How does a nanobody grip a site that is greasy in some places and polar in others? The target here, a peptidylprolyl isomerase from an ecdysozoan, offers aromatic rings, acidic side chains and a glycine-rich loop with exposed backbone. A binder has to cover the hydrocarbon while leaving polar groups a partner, or access to water. Every structure and binding effect below is computed, and none is measured.

The target sequence, possibly one domain of the protein: MSVEIETMSEGDKSTFPKDGQKVSCHYVLTLQNGKKVDSSRDRGRPFQFTMGKNEVIKGWENGLARMSVGQRAKVTIQPDMGYGSHGVPGCIPPNSVLTFDIELLRVD

The starting nanobody: EVQLVESGGGQVETGGSLRLSCQASGSTFSLFNIAWFRQRPGKEREFVATIKSKDGSTTYGSSVKGRFTISRDNAKSTVYLQMNSLKPEDTAVYYCYAADPVRASWGQGTQVTVSS

This is the structural model for those sequences.
Amino acid sequence: MSVEIETMSEGDKSTFPKDGQKVSCHYVLTLQNGKKVDSSRDRGRPFQFTMGKNEVIKGWENGLARMSVGQRAKVTIQPDMGYGSHGVPGCIPPNSVLTFDIELLRVD
Amino acid sequence: EVQLVESGGGQVETGGSLRLSCQASGSTFSLFNIAWFRQRPGKEREFVATIKSKDGSTTYGSSVKGRFTISRDNAKSTVYLQMNSLKPEDTAVYYCYAADPVRASWGQGTQVTVSS
């Protein structure tokens, strides 16, 4: 419920990120009002982080653990798994539902 | 990941000033919007001030506008909160908060006590 995944393109259905592994992905963040807030695609290089190290919001850890390599999905994150009542001042309002278009490229 | 360490809290008389510091470690300081939040006794955390990473623009909560100034020193990976004309109502634990669109970190907080 707090993290919903709608597959746009299927992955391999066998390689899922595990704690300690480095994840490479592309993402586009859109708010419910349609505003694009951020995009790794606009920067022209994948975003990388390590699973299980609290490097990303809770909704990302939950969502990417349920995605396989090659999958592209719309990942909708409720505030309790995102930025809650604090938001990202100047960027993401309080209590925002986050819509991420995430493509999982590789796991190392 | 980014780690945040607040300092500069303490006890001060009404009308006094304090400067809080939030020093970031972990090498990604320039990418984060930095904010100060505070938690007054018996209240939820409330927004105080923010400074954007992109253009350095600042925004203030209505109760502190005109009295508090946020600034950043990228060379020292530090954000400051200059607090002037302090009132007893400003007594709170002040938290540094670093966030970008995919991650966030809170500091442990620093106590500010304003006595009458």

Residues are numbered straight along each chain, with no antibody numbering scheme. Each round swaps residues in the best nanobody so far, called the parent, and is compared with it.

Round 1. What does Y97→D + R103→K do to CDR3? Y97 rests on target P89 and hydrogen-bonds to the backbone of target G87. R103 lies against target E55, and its backbone bonds to target Y83.

Prediction: The pair is expected to hurt, so the parent stays. The model cannot place this variant reliably, leaving no contacts to interpret and no way to divide the blame.

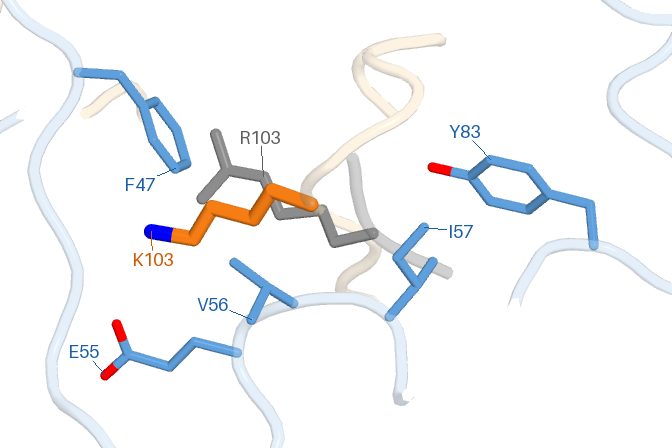
R103→K near target F47, E55 and Y83, with the old side chain in gray, the new one in orange and target residues in blue. The close-ups each come from a single predicted structure, whose polar contacts are dashed; the text goes by what most predictions agree on, which may be fewer bonds.

Round 2. How does N33→V fare in CDR1, where the asparagine hydrogen-bonds to the backbone of target P89?

Prediction: The swap is predicted to strengthen binding and is carried forward. Valine gives up the hydrogen bond and settles against target V88. Elsewhere, binder P101 reaches target L29, while binder A35 leaves target P89. Burying hydrocarbon against hydrocarbon is probably worth more here than a bond that water can also supply.

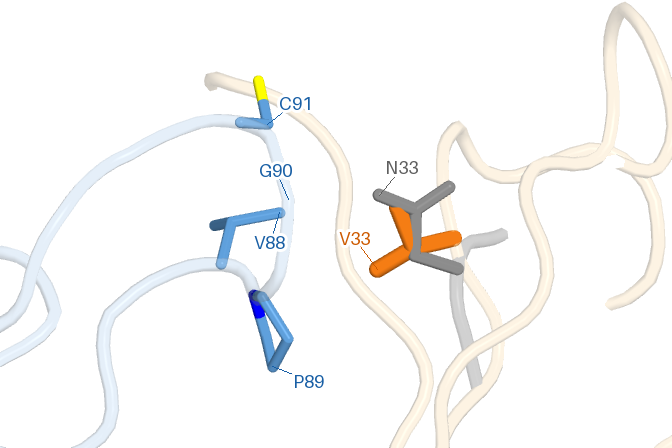
N33→V beside target V88, P89, G90 and C91.

Round 3. V33 now touches target V88. What happens with an aromatic ring in its place, V33→F?

Prediction: This is expected to weaken binding, and valine stays. The ring reaches target V88 and C91, and binder V102 picks up target V56. However, binder K52 loses its hold on target G90, and binder Y97 its bond to target G87. The extra bulk may push the target loop away from its other partners.

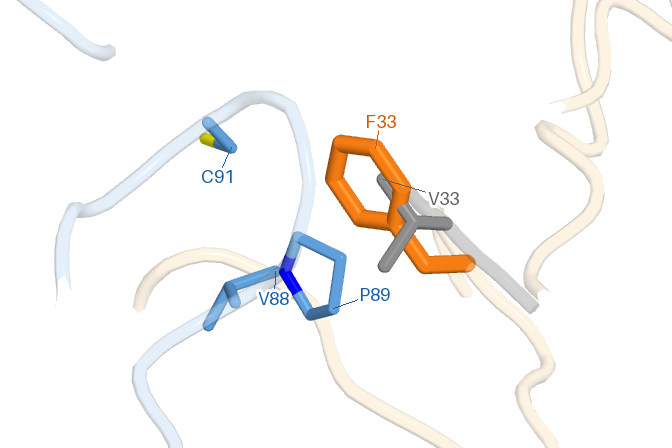
V33→F with target V88, P89 and C91.

Round 4. What comes of D100→S + R103→I in CDR3? Both old residues bond to target Y83 through their backbones, and in this parent R103 also leans on target F47 and V56.

Prediction: Together they are expected to hurt, and both are dropped. S100 keeps its backbone bond. I103 still touches target F47 but loses V56 and the bond to Y83. That loss could matter, though two charges also disappear and neither swap is tested alone.

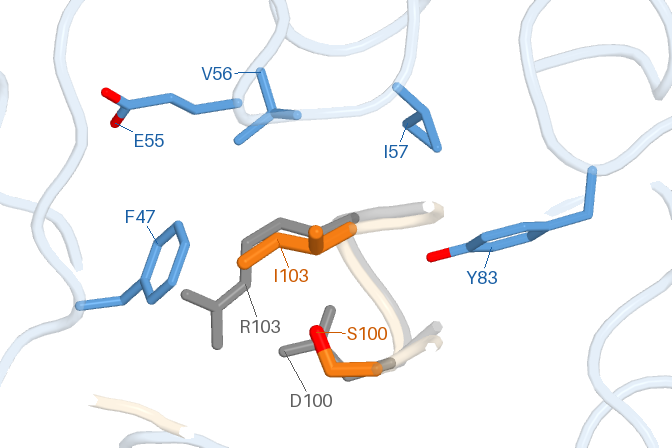
D100→S + R103→I near target F47, V56 and Y83.

Round 5. A104, in CDR3, sits against target Y83. What does a charged side chain do there, with A104→E?

Prediction: The swap is predicted to help and joins the parent. Glutamate keeps the contact with target Y83, and binder Y97 now also meets target H86. The longer side chain may help seat this edge of the interface, although its charge has no clear partner in this model.

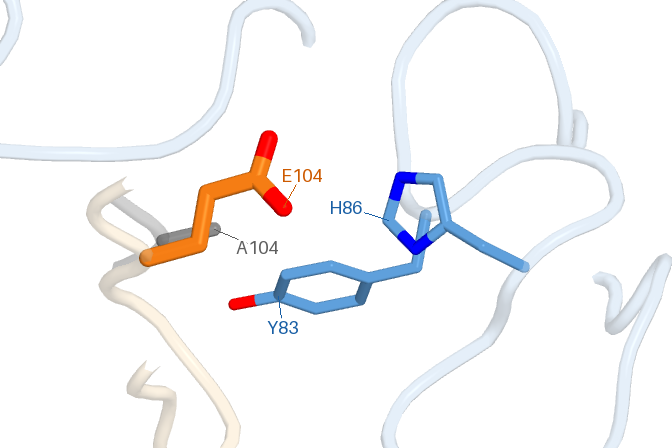
A104→E beside target Y83 and H86.

Round 6. Does I34→M matter, at a CDR1 position with no lasting contact with the target?

Prediction: Binding is expected to stay about the same, and the parent keeps isoleucine. Methionine does not engage the target either. This position usually points into a nanobody's core, where one hydrophobic residue can plausibly stand in for another.

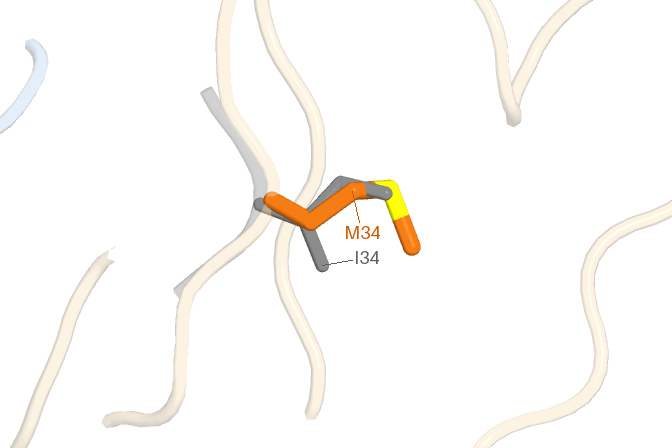
I34→M, with no target residue near enough to be drawn.

Round 7. P101, in CDR3, touches target L29 and D38 and bonds through its backbone to target Y83. How does P101→I compare?

Prediction: It is predicted to weaken binding sharply and is discarded. Isoleucine keeps those contacts and adds target V37 and F100, so touching more is no guarantee of a better design. A branched, greasy group may crowd the pocket and cut the carboxylate of target D38 off from water.

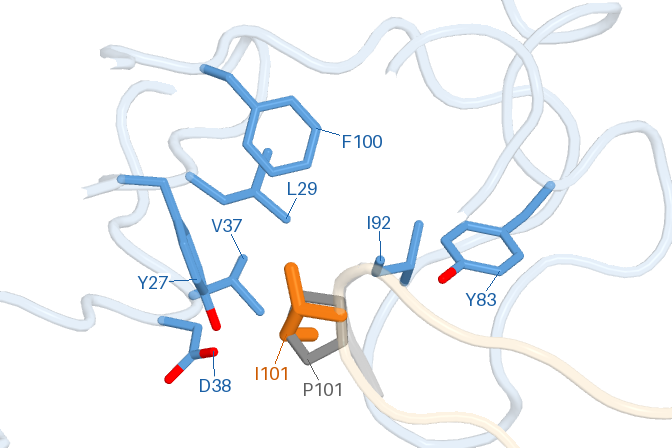
P101→I among target L29, V37, D38, Y83 and F100.

Round 8. With E104 in place, what follows from V33→N, which puts the original residue back where valine meets target V88?

Prediction: The reversal is expected to hurt badly, so valine remains. Asparagine only grazes target V88, P89 and C91. Binder F32 also slips off target C91, and binder P101 off target L29. As in round 2, a compact hydrophobic residue seems to position its neighbors as well as itself.

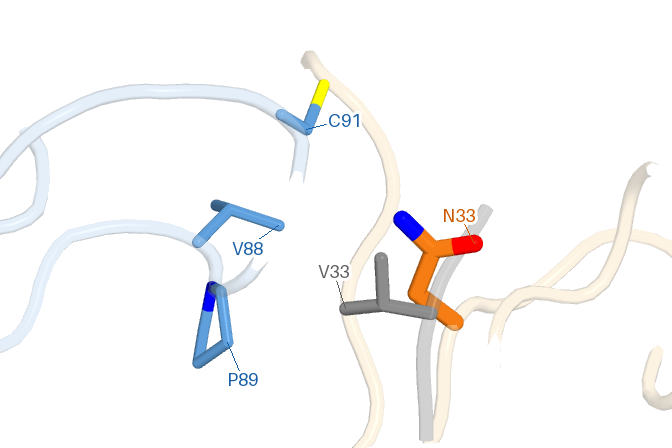
V33→N near target V88, P89 and C91.

Round 9. What is the effect of R103→L on its own? The arginine currently lies on target F47, with its backbone bonded to target Y83.

Prediction: A large loss of binding is predicted, and arginine stays. Leucine makes the same contacts, so they do not explain the result. Arginine's charge or long polar tip may contribute in some less direct way.

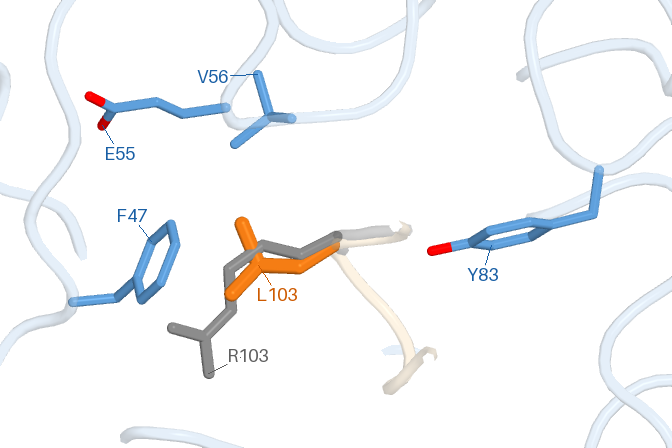
R103→L near target F47, E55, V56 and Y83.

Round 10. F32, in CDR1, lies across target D38 and C91. What does F32→L change?

Prediction: Leucine is expected to weaken binding and is not kept. It holds on to target C91 but no longer reaches D38, which suggests that the broad ring covers this surface better.

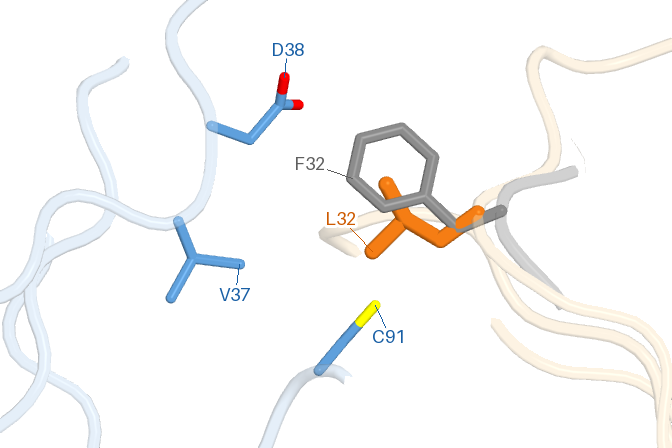
F32→L with target V37, D38 and C91.

Round 11. And what about F32→R, a positive charge in place of the ring that touches target D38 and C91?

Prediction: This swap is predicted to hurt, leaving F32 in place. Arginine forms a salt bridge with target D38, bonds to the backbone of target V37 and still touches C91. It also comes close to target R43. Repulsion there, along with the cost of shedding water and losing the ring, may outweigh the new bonds.

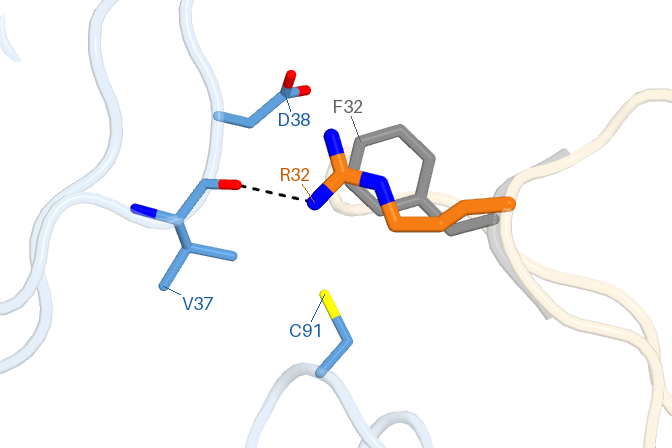
F32→R with target V37, D38 and C91.

Round 12. How does the pocket respond to two hydroxyl groups, P101→S + V102→T? P101 touches target L29 and D38. V102 nestles among target Y27, F47, V56, W60 and F100 and pairs backbone to backbone with target I57. Both bond through their backbones to target Y83.

Prediction: The pair is predicted to strengthen binding greatly and gives the new parent. S101 leaves target L29 but hydrogen-bonds to target Y27 and D38. T102 stays against target Y27, F47 and W60, and the backbone bonds survive. Binder E104 gains a hydrogen bond to target H86, while binder R103 leaves target F47. Satisfying the pocket's polar groups is a plausible reason, but the credit belongs to the pair.

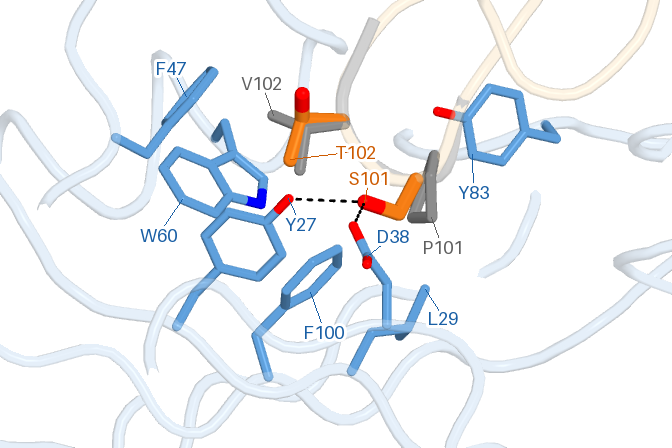
P101→S + V102→T among target Y27, D38, F47, W60 and Y83.

Round 13. What does V33→N + Y97→R do along the target loop? V33 touches target V88, while Y97 lies against target H86 and P89 and bonds to the backbone of G87.

Prediction: The combination is expected to hurt severely and is dropped. N33 still touches target V88 and R97 keeps the bond to G87, but the ring's contacts are gone. Binder F32 loses target D38 and C91, and binder T50 loses a bond the parent makes to the backbone of target P89. Binder T102 gains target F100, yet the grip on the loop appears looser, and either swap could contribute.

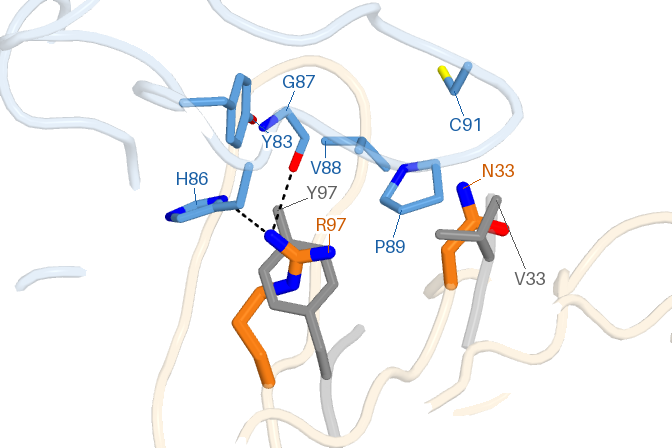
V33→N + Y97→R along target H86, G87, V88 and P89.

Round 14. S101 hydrogen-bonds to target Y27 and D38. What happens with S101→I?

Prediction: Binding is predicted to weaken greatly, so serine stays. Isoleucine touches target Y27, L29, V37, D38, I92 and F100, but cannot make the hydroxyl's bonds. Binder T102 loses its backbone bond to target Y83, and binder T50 its bond to target P89. Isoleucine has now trailed both proline and serine, which points to limited room as well as polarity.

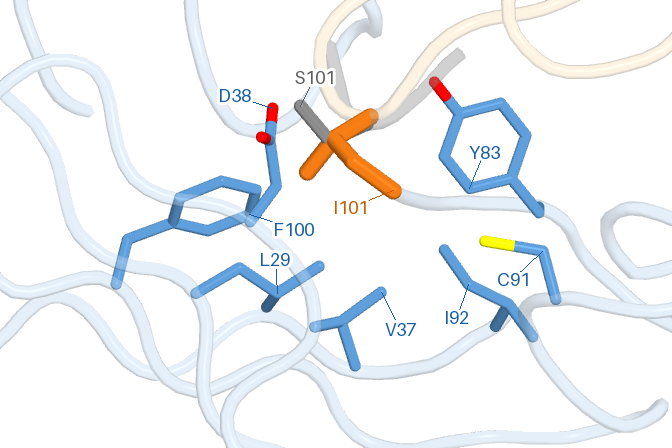
S101→I among target L29, V37, D38, I92 and F100.

Round 15. How does Y97→R behave alone, replacing the tyrosine that contacts target H86, G87 and P89?

Prediction: It is expected to hurt badly, and tyrosine is retained. The bond to target G87 persists, but the packing against H86 and P89 does not. Binder V33 also loses target V88, and the bonds from binder T50 to target P89 and binder S101 to target Y83 disappear. The ring probably braces the loop in a way that a flexible, charged chain cannot.

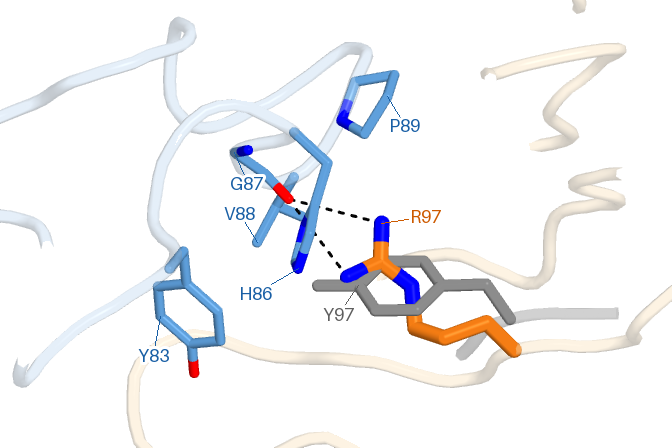
Y97→R beside target H86, G87, V88 and P89.

Round 16. V33 rests on target V88, and the backbone of D100 bonds to target Y83. What is the result of V33→G + D100→E?

Prediction: The pair is predicted to weaken binding substantially and is set aside. E100 keeps the backbone bond, but G33 has no stable contact, and binder T50 loses its bond to target P89. Binder F32 gains target V37 and binder R103 bonds to the backbone of target E55, apparently without compensating. Losing valine fits the earlier rounds, though glutamate may share the blame.

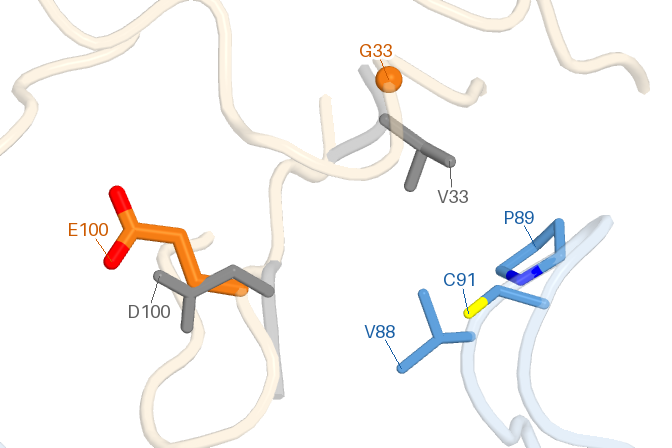
V33→G + D100→E, with target V88, P89 and C91.

Round 17. T102 sits among target Y27, F47 and W60, with backbone bonds to target I57 and Y83. What difference does T102→I make?

Prediction: Binding is expected to be essentially unchanged, and the parent stands. Isoleucine keeps these contacts and adds target F100, and binder R103 returns to target F47, but binder S101 loses its bond to target Y27. The changes may cancel. A hydroxyl at 102 seems dispensable, hinting that serine matters more in round 12, though P101→S is never tested alone.

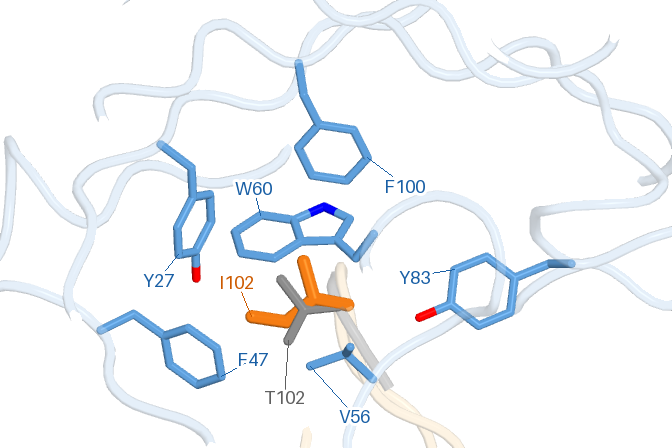
T102→I among target Y27, F47, W60 and F100.

The best design overall comes from round 12 and carries N33→V + P101→S + V102→T + A104→E. It is predicted to bind far more strongly than the starting nanobody, and its interface is modelled with confidence.

Its sequence: EVQLVESGGGQVETGGSLRLSCQASGSTFSLFVIAWFRQRPGKEREFVATIKSKDGSTTYGSSVKGRFTISRDNAKSTVYLQMNSLKPEDTAVYYCYAADSTRESWGQGTQVTVSS

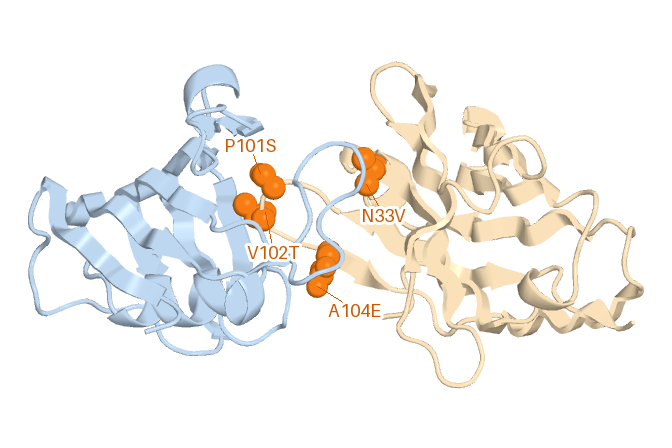
The whole final complex, with the target in pale blue, the nanobody in pale orange and the side chains that differ from the start as orange spheres.

So what does this target want? In the pocket, the predictions favor a CDR3 whose backbone bonds to target Y83 and I57. They favor a small hydroxyl-bearing residue at binder position 101, facing target Y27 and D38, and a branched one at 102, where threonine and isoleucine do about equally well among the aromatic rings. Arginine is preferred at 103, for reasons the contacts leave open, and glutamate at 104, beside target Y83 and H86.

Along the target loop from H86 to C91, the predictions favor aromatic rings at binder positions 32 and 97 and a compact hydrophobic valine at 33. Binder F37, F47, T50, K52, A99 and W106 also hold this loop, though none is varied here. The choices to avoid are isoleucine at 101, leucine at 103, asparagine or phenylalanine at 33, leucine at 32, and arginine in place of either ring. Extra contacts, even a salt bridge, do not reliably improve predicted binding when they come at the expense of fit.